Engineer: The target is a bacterial cupin type-2 domain-containing protein.

Target sequence: MQKSKVLKPNEINWEPHPQLANAKVAYLLSNRDEKVDVTCLLVHLPAGTQVEKHTHENSDDIVYVLKGKGKMWIDQVGDVPMVEGTFIRIPKGVLHQPRHIEEDLIAYDVFYPFLA

Starting minibinder: SPEEKIESIFDRAKNYDEERIDRKIKNILKIIKEDDTPDYRKILEILEFYKENKDVDKRKEKFKSFFDKSAGKDPEEIQKKIGLMAFQLGDYPI

Predicted complex (target, then binder):
């Protein structure tokens, strides 16, 4: 039986993003660490971060913006603002791109099924 | 290291099924229509090879050809190619 998990703010462990220079992620809940079917993480994109258009082929990408300013381009939708309180769900296989990161962006990011 | 990053990308993509490969081909073709570069065309070639070949060792050899003997051994160019492949073939949180 899996245990409940609680992380206090000072227990959140930021790591370098595996592929983006200067970006960071903090895994809150994951298949990597807890063997659960979801990935929940915080992402930090410094201002000016460049991200290529991409997809997640087996996972929805669910984004809730906690801080910062930028845009998310989504195929068939166009640019949507990323500001505090913005909620975005991007289905698996849908081309998207964070862009115009004007202020350091921090978002809560959920991948279902898990990505990591 | 660049080698570790390259291997990580391959490990995530090595067993993609035909449906996933087809979606990635569709999306890279959209990108090529806006920005037609040799690197994107090589990634398309690799995805088309995956569609015809399920053998992981053959897929690995084809995948590695994206990084073969590029004239630019500049670390920035290698990192740029890693980033392109990671976003188009890998599946990383962002």
């Amino acid at each position: 039986m899996q245990k409940s998990k609680v992380l206090k703010p000072n227990e959140i462990n930021w790591e370098p993003h595996p592929q983006l220079a200067n970006a960071k992620v903090a895994y809150l809940l994951s298949n990597r660490d807890e063997k659960v079917d979801v990935t929940c993480l915080l992402v930090h994109l410094p201002a000016g971060t460049q991200v290529e258009k991409h997809t997640h082929e087996n996972s929805d990408d669910i984004v809730y913006v906690l801080k910062g300013k930028g845009k998310m381009w989504i195929d068939q939708v166009g640019d949507v603002p990323m500001v505090e309180g913005t909620f975005i769900r991007i289905p698996k296989g849908v081309l998207h791109q964070p862009r115009h990161i004007e202020e350091d962006l921090i978002a809560y990011d959920v991948f279902y099924p898990f990505l990591a | 290291s660049p080698e570790e990053k390259i291997e990580s990308i391959f490990d995530r993509a090595k067993n993609y099924d035909e449906e996933r490969i087809d979606r990635k081909i569709k999306n890279i073709l959209k990108i090529i229509k806006e920005d037609d570069t040799p690197d994107y065309r090589k990634i398309l070639e690799i995805l088309e090879f995956y569609k015809e070949n399920k053998d992981v060792d053959k897929r690995k050899e084809k995948f590695k050809s994206f990084f073969d003997k590029s004239a630019g051994k500049d670390p920035e160019e290698i990192q740029k190619k890693i980033g392109l492949m990671a976003f188009q073939l890998g599946d990383y949180p962002i």

Analyst: All structures and binding outcomes here are computed by a model, and none is measured.

Engineer: With the starting binder as the reference, does D91N+I94N improve recognition of the target?

Analyst: No, predicted recognition worsens greatly. In the reference, binder D91 hydrogen-bonds to target H56, while the terminal I94 nestles against target L20, L45, V51 and H54. The mutant cannot be placed reliably. Losing either the charge or the hydrophobic anchor could be responsible.

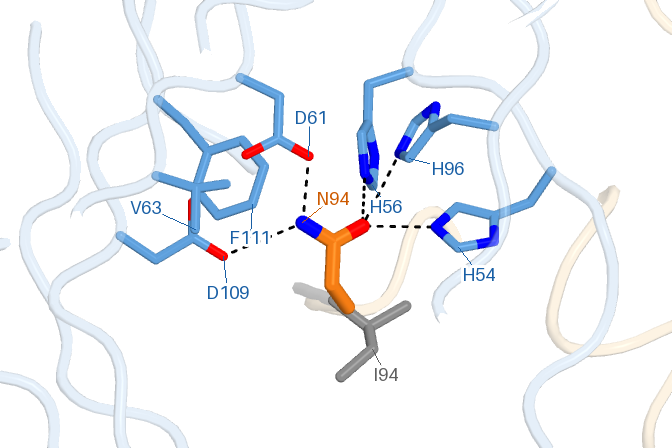
I94N is shown with the old side chain in gray, the new one in orange, and target residues including H54, H56 and H96 in blue. Only one of the repeated predictions is pictured each time, with dashes for its possible hydrogen bonds; some don't hold up in repeat predictions, and the text doesn't count them.

Engineer: Does E34W+F87R raise, lower or preserve binding?

Analyst: It lowers predicted binding, and the mutant's position is uncertain. Binder E34 normally forms a salt bridge with target K53, and binder F87 rests against target L20, V51, E52 and H54. Tryptophan cannot supply that charge, and arginine probably suits the partly hydrophobic patch poorly.

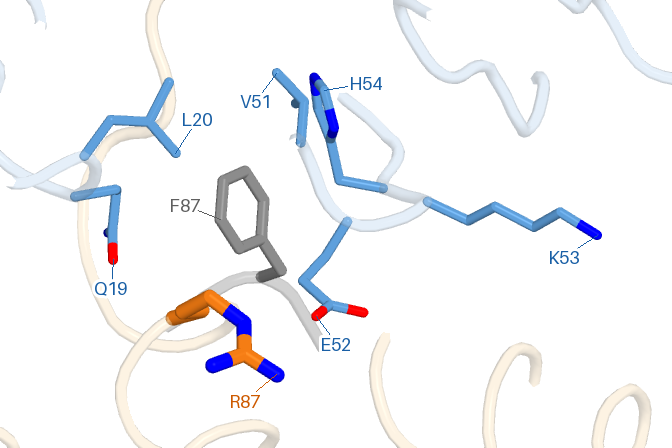
F87R is shown with target L20, V51, E52 and H54.

Engineer: Is the R12Q mutant a poorer binder than the reference?

Analyst: No, it is predicted to be a far better one, and it becomes the reference. Binder R12, in the first helix, only grazes target L115, and glutamine makes no lasting contact. Elsewhere, binder K5 and Q79 pick up target Q19, while binder N27 and F87 lose target T55 and V51, respectively. The binder may settle differently, but the contacts do not explain so large a gain.

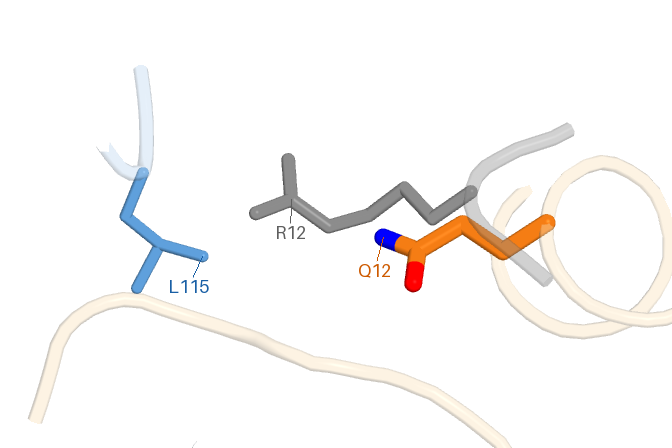
R12Q is shown with target L115.

Engineer: How would binding shift with R23A+Y92F?

Analyst: It would likely weaken. Alanine at binder position 23 still touches target E57 but gives up the salt bridge. Phenylalanine at 92 stays against target P18 and Q19 but lacks tyrosine's hydrogen bond to Q19. Binder Q79 and D91 also lose hydrogen bonds to the target backbone. Either mutation could account for the decline.

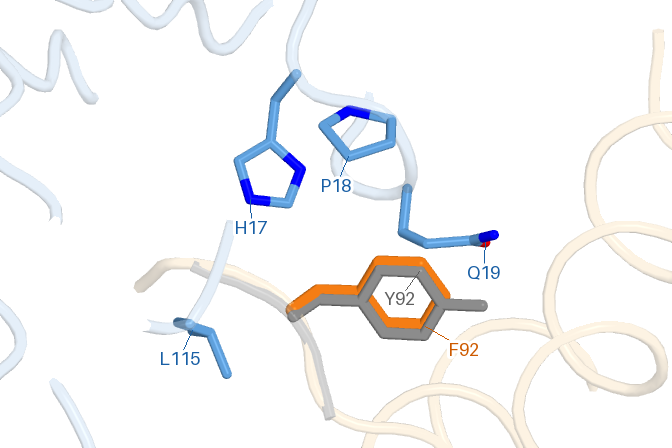
Y92F is shown with target H17, P18, Q19 and L115.

Engineer: What is your best estimate for I9E+Y92F?

Analyst: Binding weakens sharply, by this estimate, and no dependable arrangement emerges. Binder I9 and Y92 both lie against target Q19 in the reference. Y92F did less harm in its previous pairing, which casts suspicion on a charge at hydrophobic position 9, though neither mutation is tested alone.

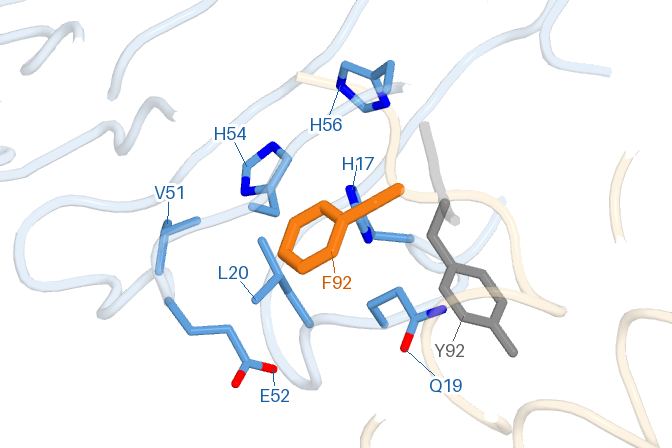
Y92F, from the I9E+Y92F mutant, is shown with target H17, Q19, H54 and H56.

Engineer: Does Q88W tend to improve or spoil binding?

Analyst: It tends to spoil it badly in the predictions. Binder Q88, in the fifth helix, hydrogen-bonds to the backbone of target K53. The model cannot settle on a placement with tryptophan, whose bulky ring probably cannot reproduce that bond in the space available.

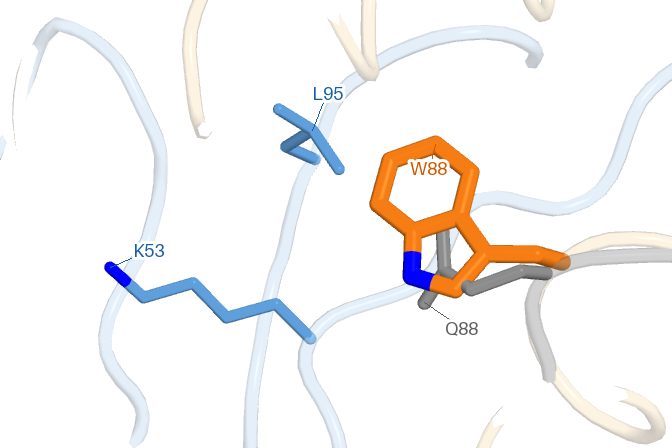
Q88W is shown with target K53 and L95.

Engineer: Does I94V improve recognition?

Analyst: No, predicted recognition is essentially unaffected, so the reference keeps I94. The shorter valine loses contact with the target's V51 and its packing against H54, but still reaches L20 and L45. Its backbone also keeps the hydrogen bonds to target H54 and H56, which apparently suffices.

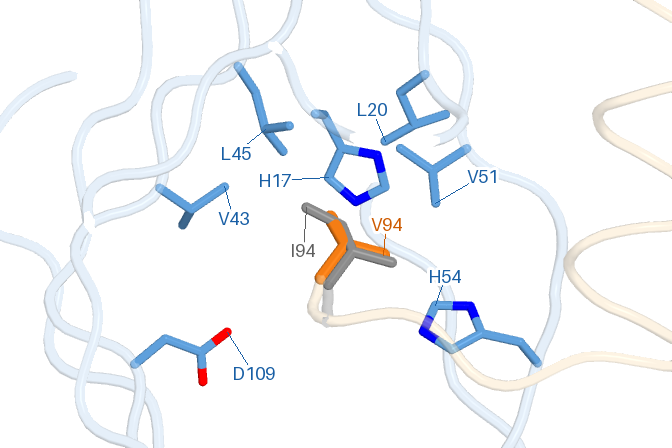
I94V is shown with target L20, L45, V51 and H54.

Engineer: Does I9K+I31P raise, lower or preserve binding?

Analyst: It lowers predicted binding steeply, leaving no trustworthy model of the complex. Binder I9, beside target Q19, again becomes charged. Binder I31 normally leans on target K53 and L95 from the second helix, which proline could distort. Both are plausible causes.

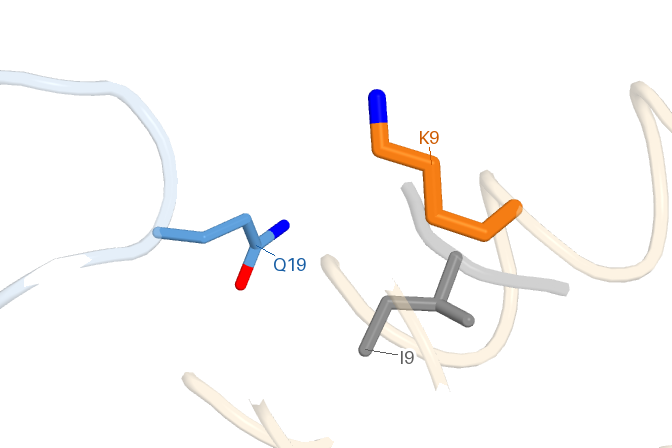
I9K is shown with target Q19, with the mutant overlaid on the reference's pose.

Engineer: Is the I31V mutant a poorer binder than the reference?

Analyst: Yes, it is predicted to be poorer. Valine touches target K53 and L95 just as isoleucine does, so the contacts alone do not explain it. With a carbon fewer, it may fill the space less snugly, and it generally favors helices less.

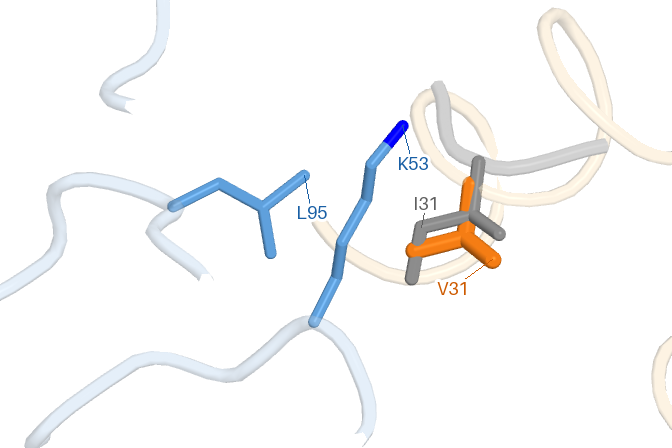
I31V is shown with target K53 and L95.

Engineer: How would binding shift with Y16F+G83T?

Analyst: It would probably strengthen, and this mutant becomes the reference. Binder position 16 has no persistent target contact with either ring. Binder G83 only brushes target E52, whereas threonine hydrogen-bonds to the backbone of target Q19, although binder K5 loses its own bond to Q19. The threonine bond is an appealing explanation, but Y16F could contribute through the fold.

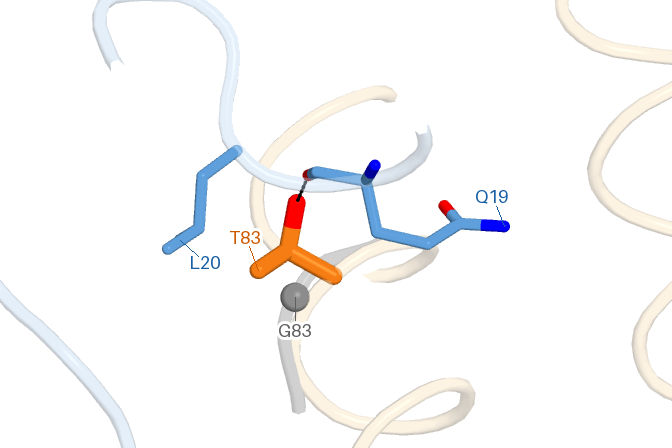
G83T is shown with target Q19 and L20.

Engineer: Would you estimate that K5D+D91Q strengthens, weakens or preserves binding?

Analyst: It weakens it greatly, by this estimate. Binder position 5 only skims the target either way. Binder D91 hydrogen-bonds to target H56 and the E57 backbone, while glutamine retains only contact with target L115. Nearby, binder Y92 loses its bond to target Q19, and binder P93 and I94 lose target F111 and L20, though P93 gains P18. This suggests a displaced tail, without excluding a role for K5D.

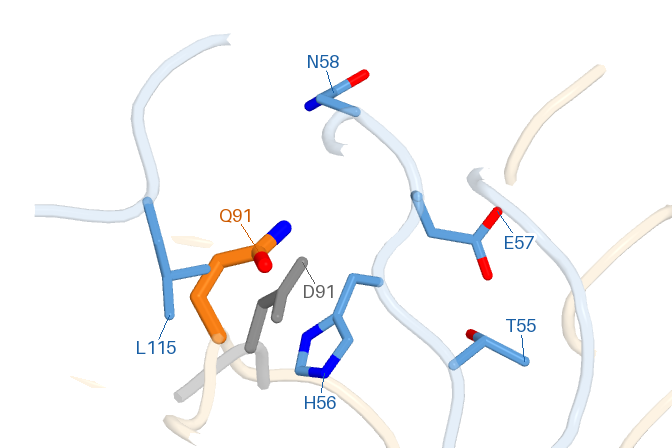
D91Q is shown with target H56, E57 and L115.

Engineer: Does I94T tend to improve or spoil binding?

Analyst: It tends to spoil it, according to the model. Threonine hydrogen-bonds to target H54, but isoleucine's hydrophobic contacts and its backbone bonds to target H54 and H56 disappear. Since the similarly shaped valine is tolerated, polarity is the likely problem.

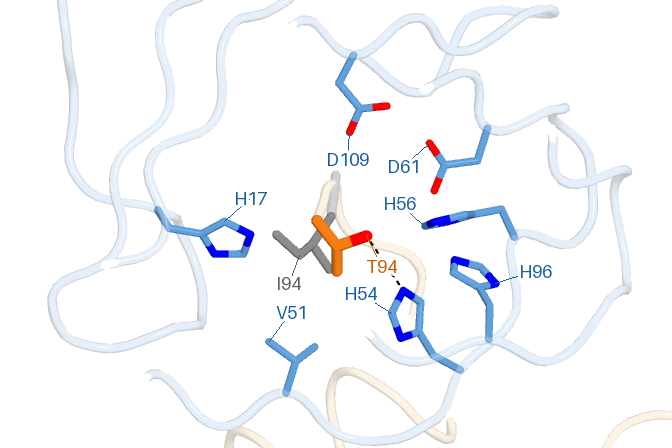
I94T is shown with target V51, H54, H56 and H96.

Engineer: Does D91N alone improve recognition?

Analyst: No, predicted recognition is much worse. Asparagine still hydrogen-bonds to target H56 and touches L115, but loses the packing against H56 and the bond to the E57 backbone. Binder P93 also loses target F111. Asparagine is nearly aspartate's size, so the carboxylate itself seems important, consistent with the earlier mutants at 91.

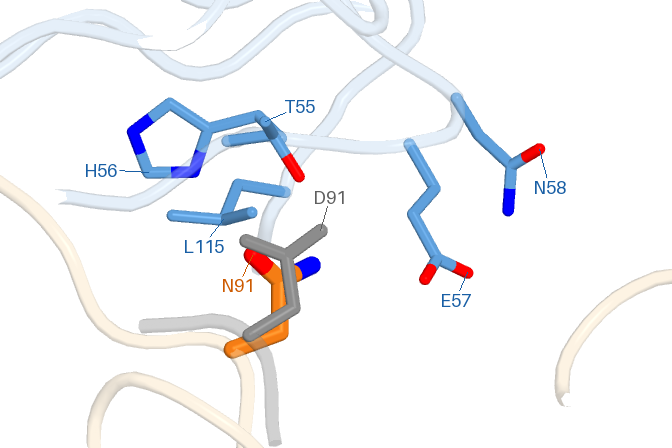
D91N is shown with target H56, E57 and L115.

Engineer: Does Y40R+I94V raise, lower or preserve binding?

Analyst: It raises predicted binding, and both mutations enter the reference. In the binder's third helix, arginine replaces Y40's hydrogen bond to target E52 with a salt bridge. Binder V94 keeps target L20 and the backbone bonds to H54 and H56, and binder K5 regains its bond to target Q19. I94V alone was neutral in an earlier reference, so the new charge pair probably supplies the gain.

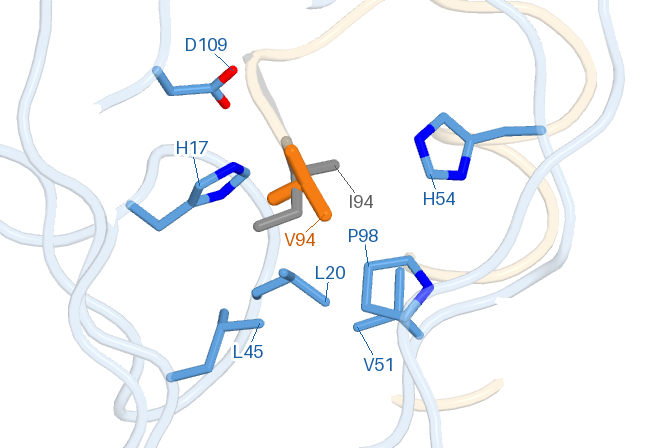
I94V, from the Y40R+I94V mutant, is shown with target L20, L45, V51 and H54.

Engineer: Is the R23M+L84D mutant a poorer binder than the reference?

Analyst: Yes, the prediction is a poorer binder. Methionine at 23 gives up the salt bridge to target E57. Binder L84 rests on target E52, where aspartate brings like charges together. Binder I31 and F87 also lose target L95 and E52, respectively, while binder Q79 gains target A21. Both mutations look electrostatically unfavorable, and their shares are unknown.

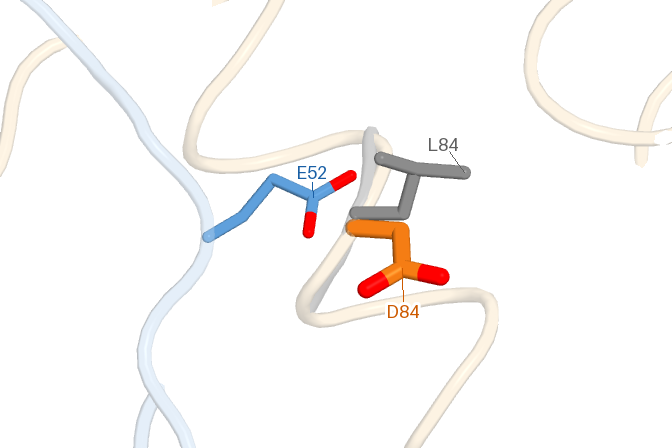
L84D is shown with target E52.

Engineer: How would binding shift with K69E+I78L?

Analyst: It would probably not shift, and the reference stays. Binder position 69 is in a loop and 78 is in the fifth helix. Neither holds a contact with the target before or after, which may be why even a charge reversal is tolerated.

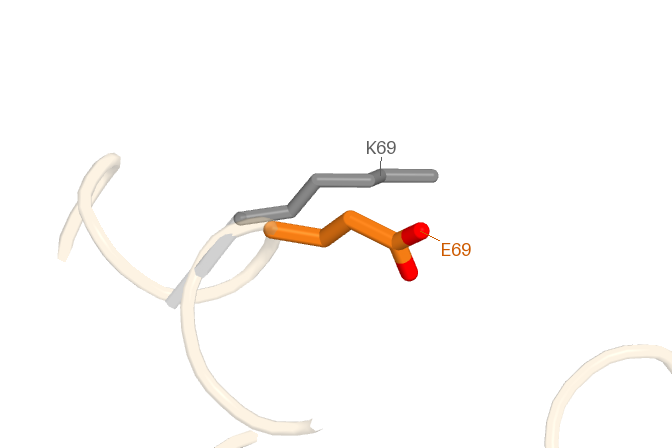
K69E is shown, with no target residue near enough to draw.

Engineer: What is your estimate for I31Q+T83W?

Analyst: Binding weakens greatly, by this estimate, and the mutant has no convincing placement. Glutamine puts a polar group where binder I31 meets target K53 and L95. Tryptophan replaces the small hydroxyl-bearing T83 that bonds to the target's Q19 backbone, and may crowd that loop. Either could be responsible.

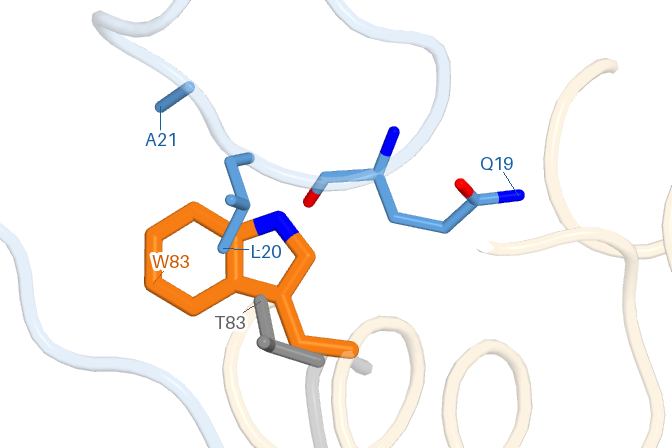
T83W is shown with target Q19, L20 and A21.

Engineer: Which design comes out best overall?

Analyst: The one carrying R12Q+Y16F+Y40R+G83T+I94V. It is predicted to bind far better than the starting binder, with a confidently modelled interface.

Its sequence is: SPEEKIESIFDQAKNFDEERIDRKIKNILKIIKEDDTPDRRKILEILEFYKENKDVDKRKEKFKSFFDKSAGKDPEEIQKKITLMAFQLGDYPV

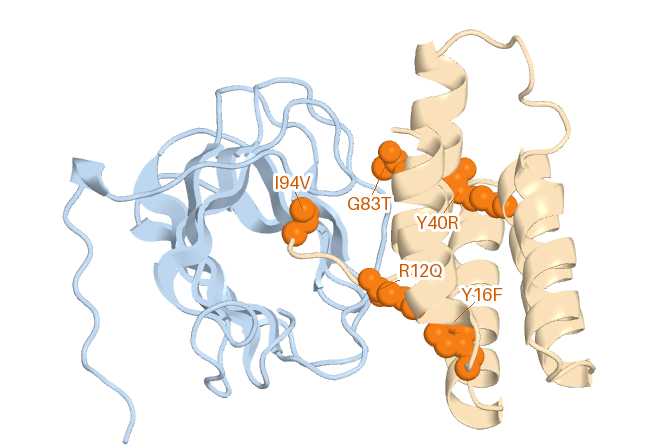
The final complex is shown with the target in pale blue, the binder in pale orange, and side chains that differ from the start as orange spheres.

Engineer: What does this target want from a binder?

Analyst: The predictions favor a closely fitted tail. That means aspartate at binder position 91 for target H56 and the E57 backbone, and isoleucine or valine at 94 beside target L20. Between them, binder Y92 meets target P18 and Q19, and binder P93 lies against target L41, F111 and L115.

On the helices, they favor isoleucine at 31 against target K53 and L95, and glutamine at 88 for the target's K53 backbone. Evidence from paired mutations also supports hydrophobic binder residues at 9, 84 and 87, threonine at 83 for the target's Q19 backbone, and complementary charges: binder R40 with target E52, binder R23 with target E57, and binder E34 with target K53. Glutamine is strongly favored over arginine at binder position 12, for reasons the contacts leave open.

The predictions argue against amides at 91, polar residues at 94, a shorter side chain at 31 and tryptophan at 88. Less certainly, they disfavor a charge at 9, bulk at 83 and an acidic side chain facing target E52.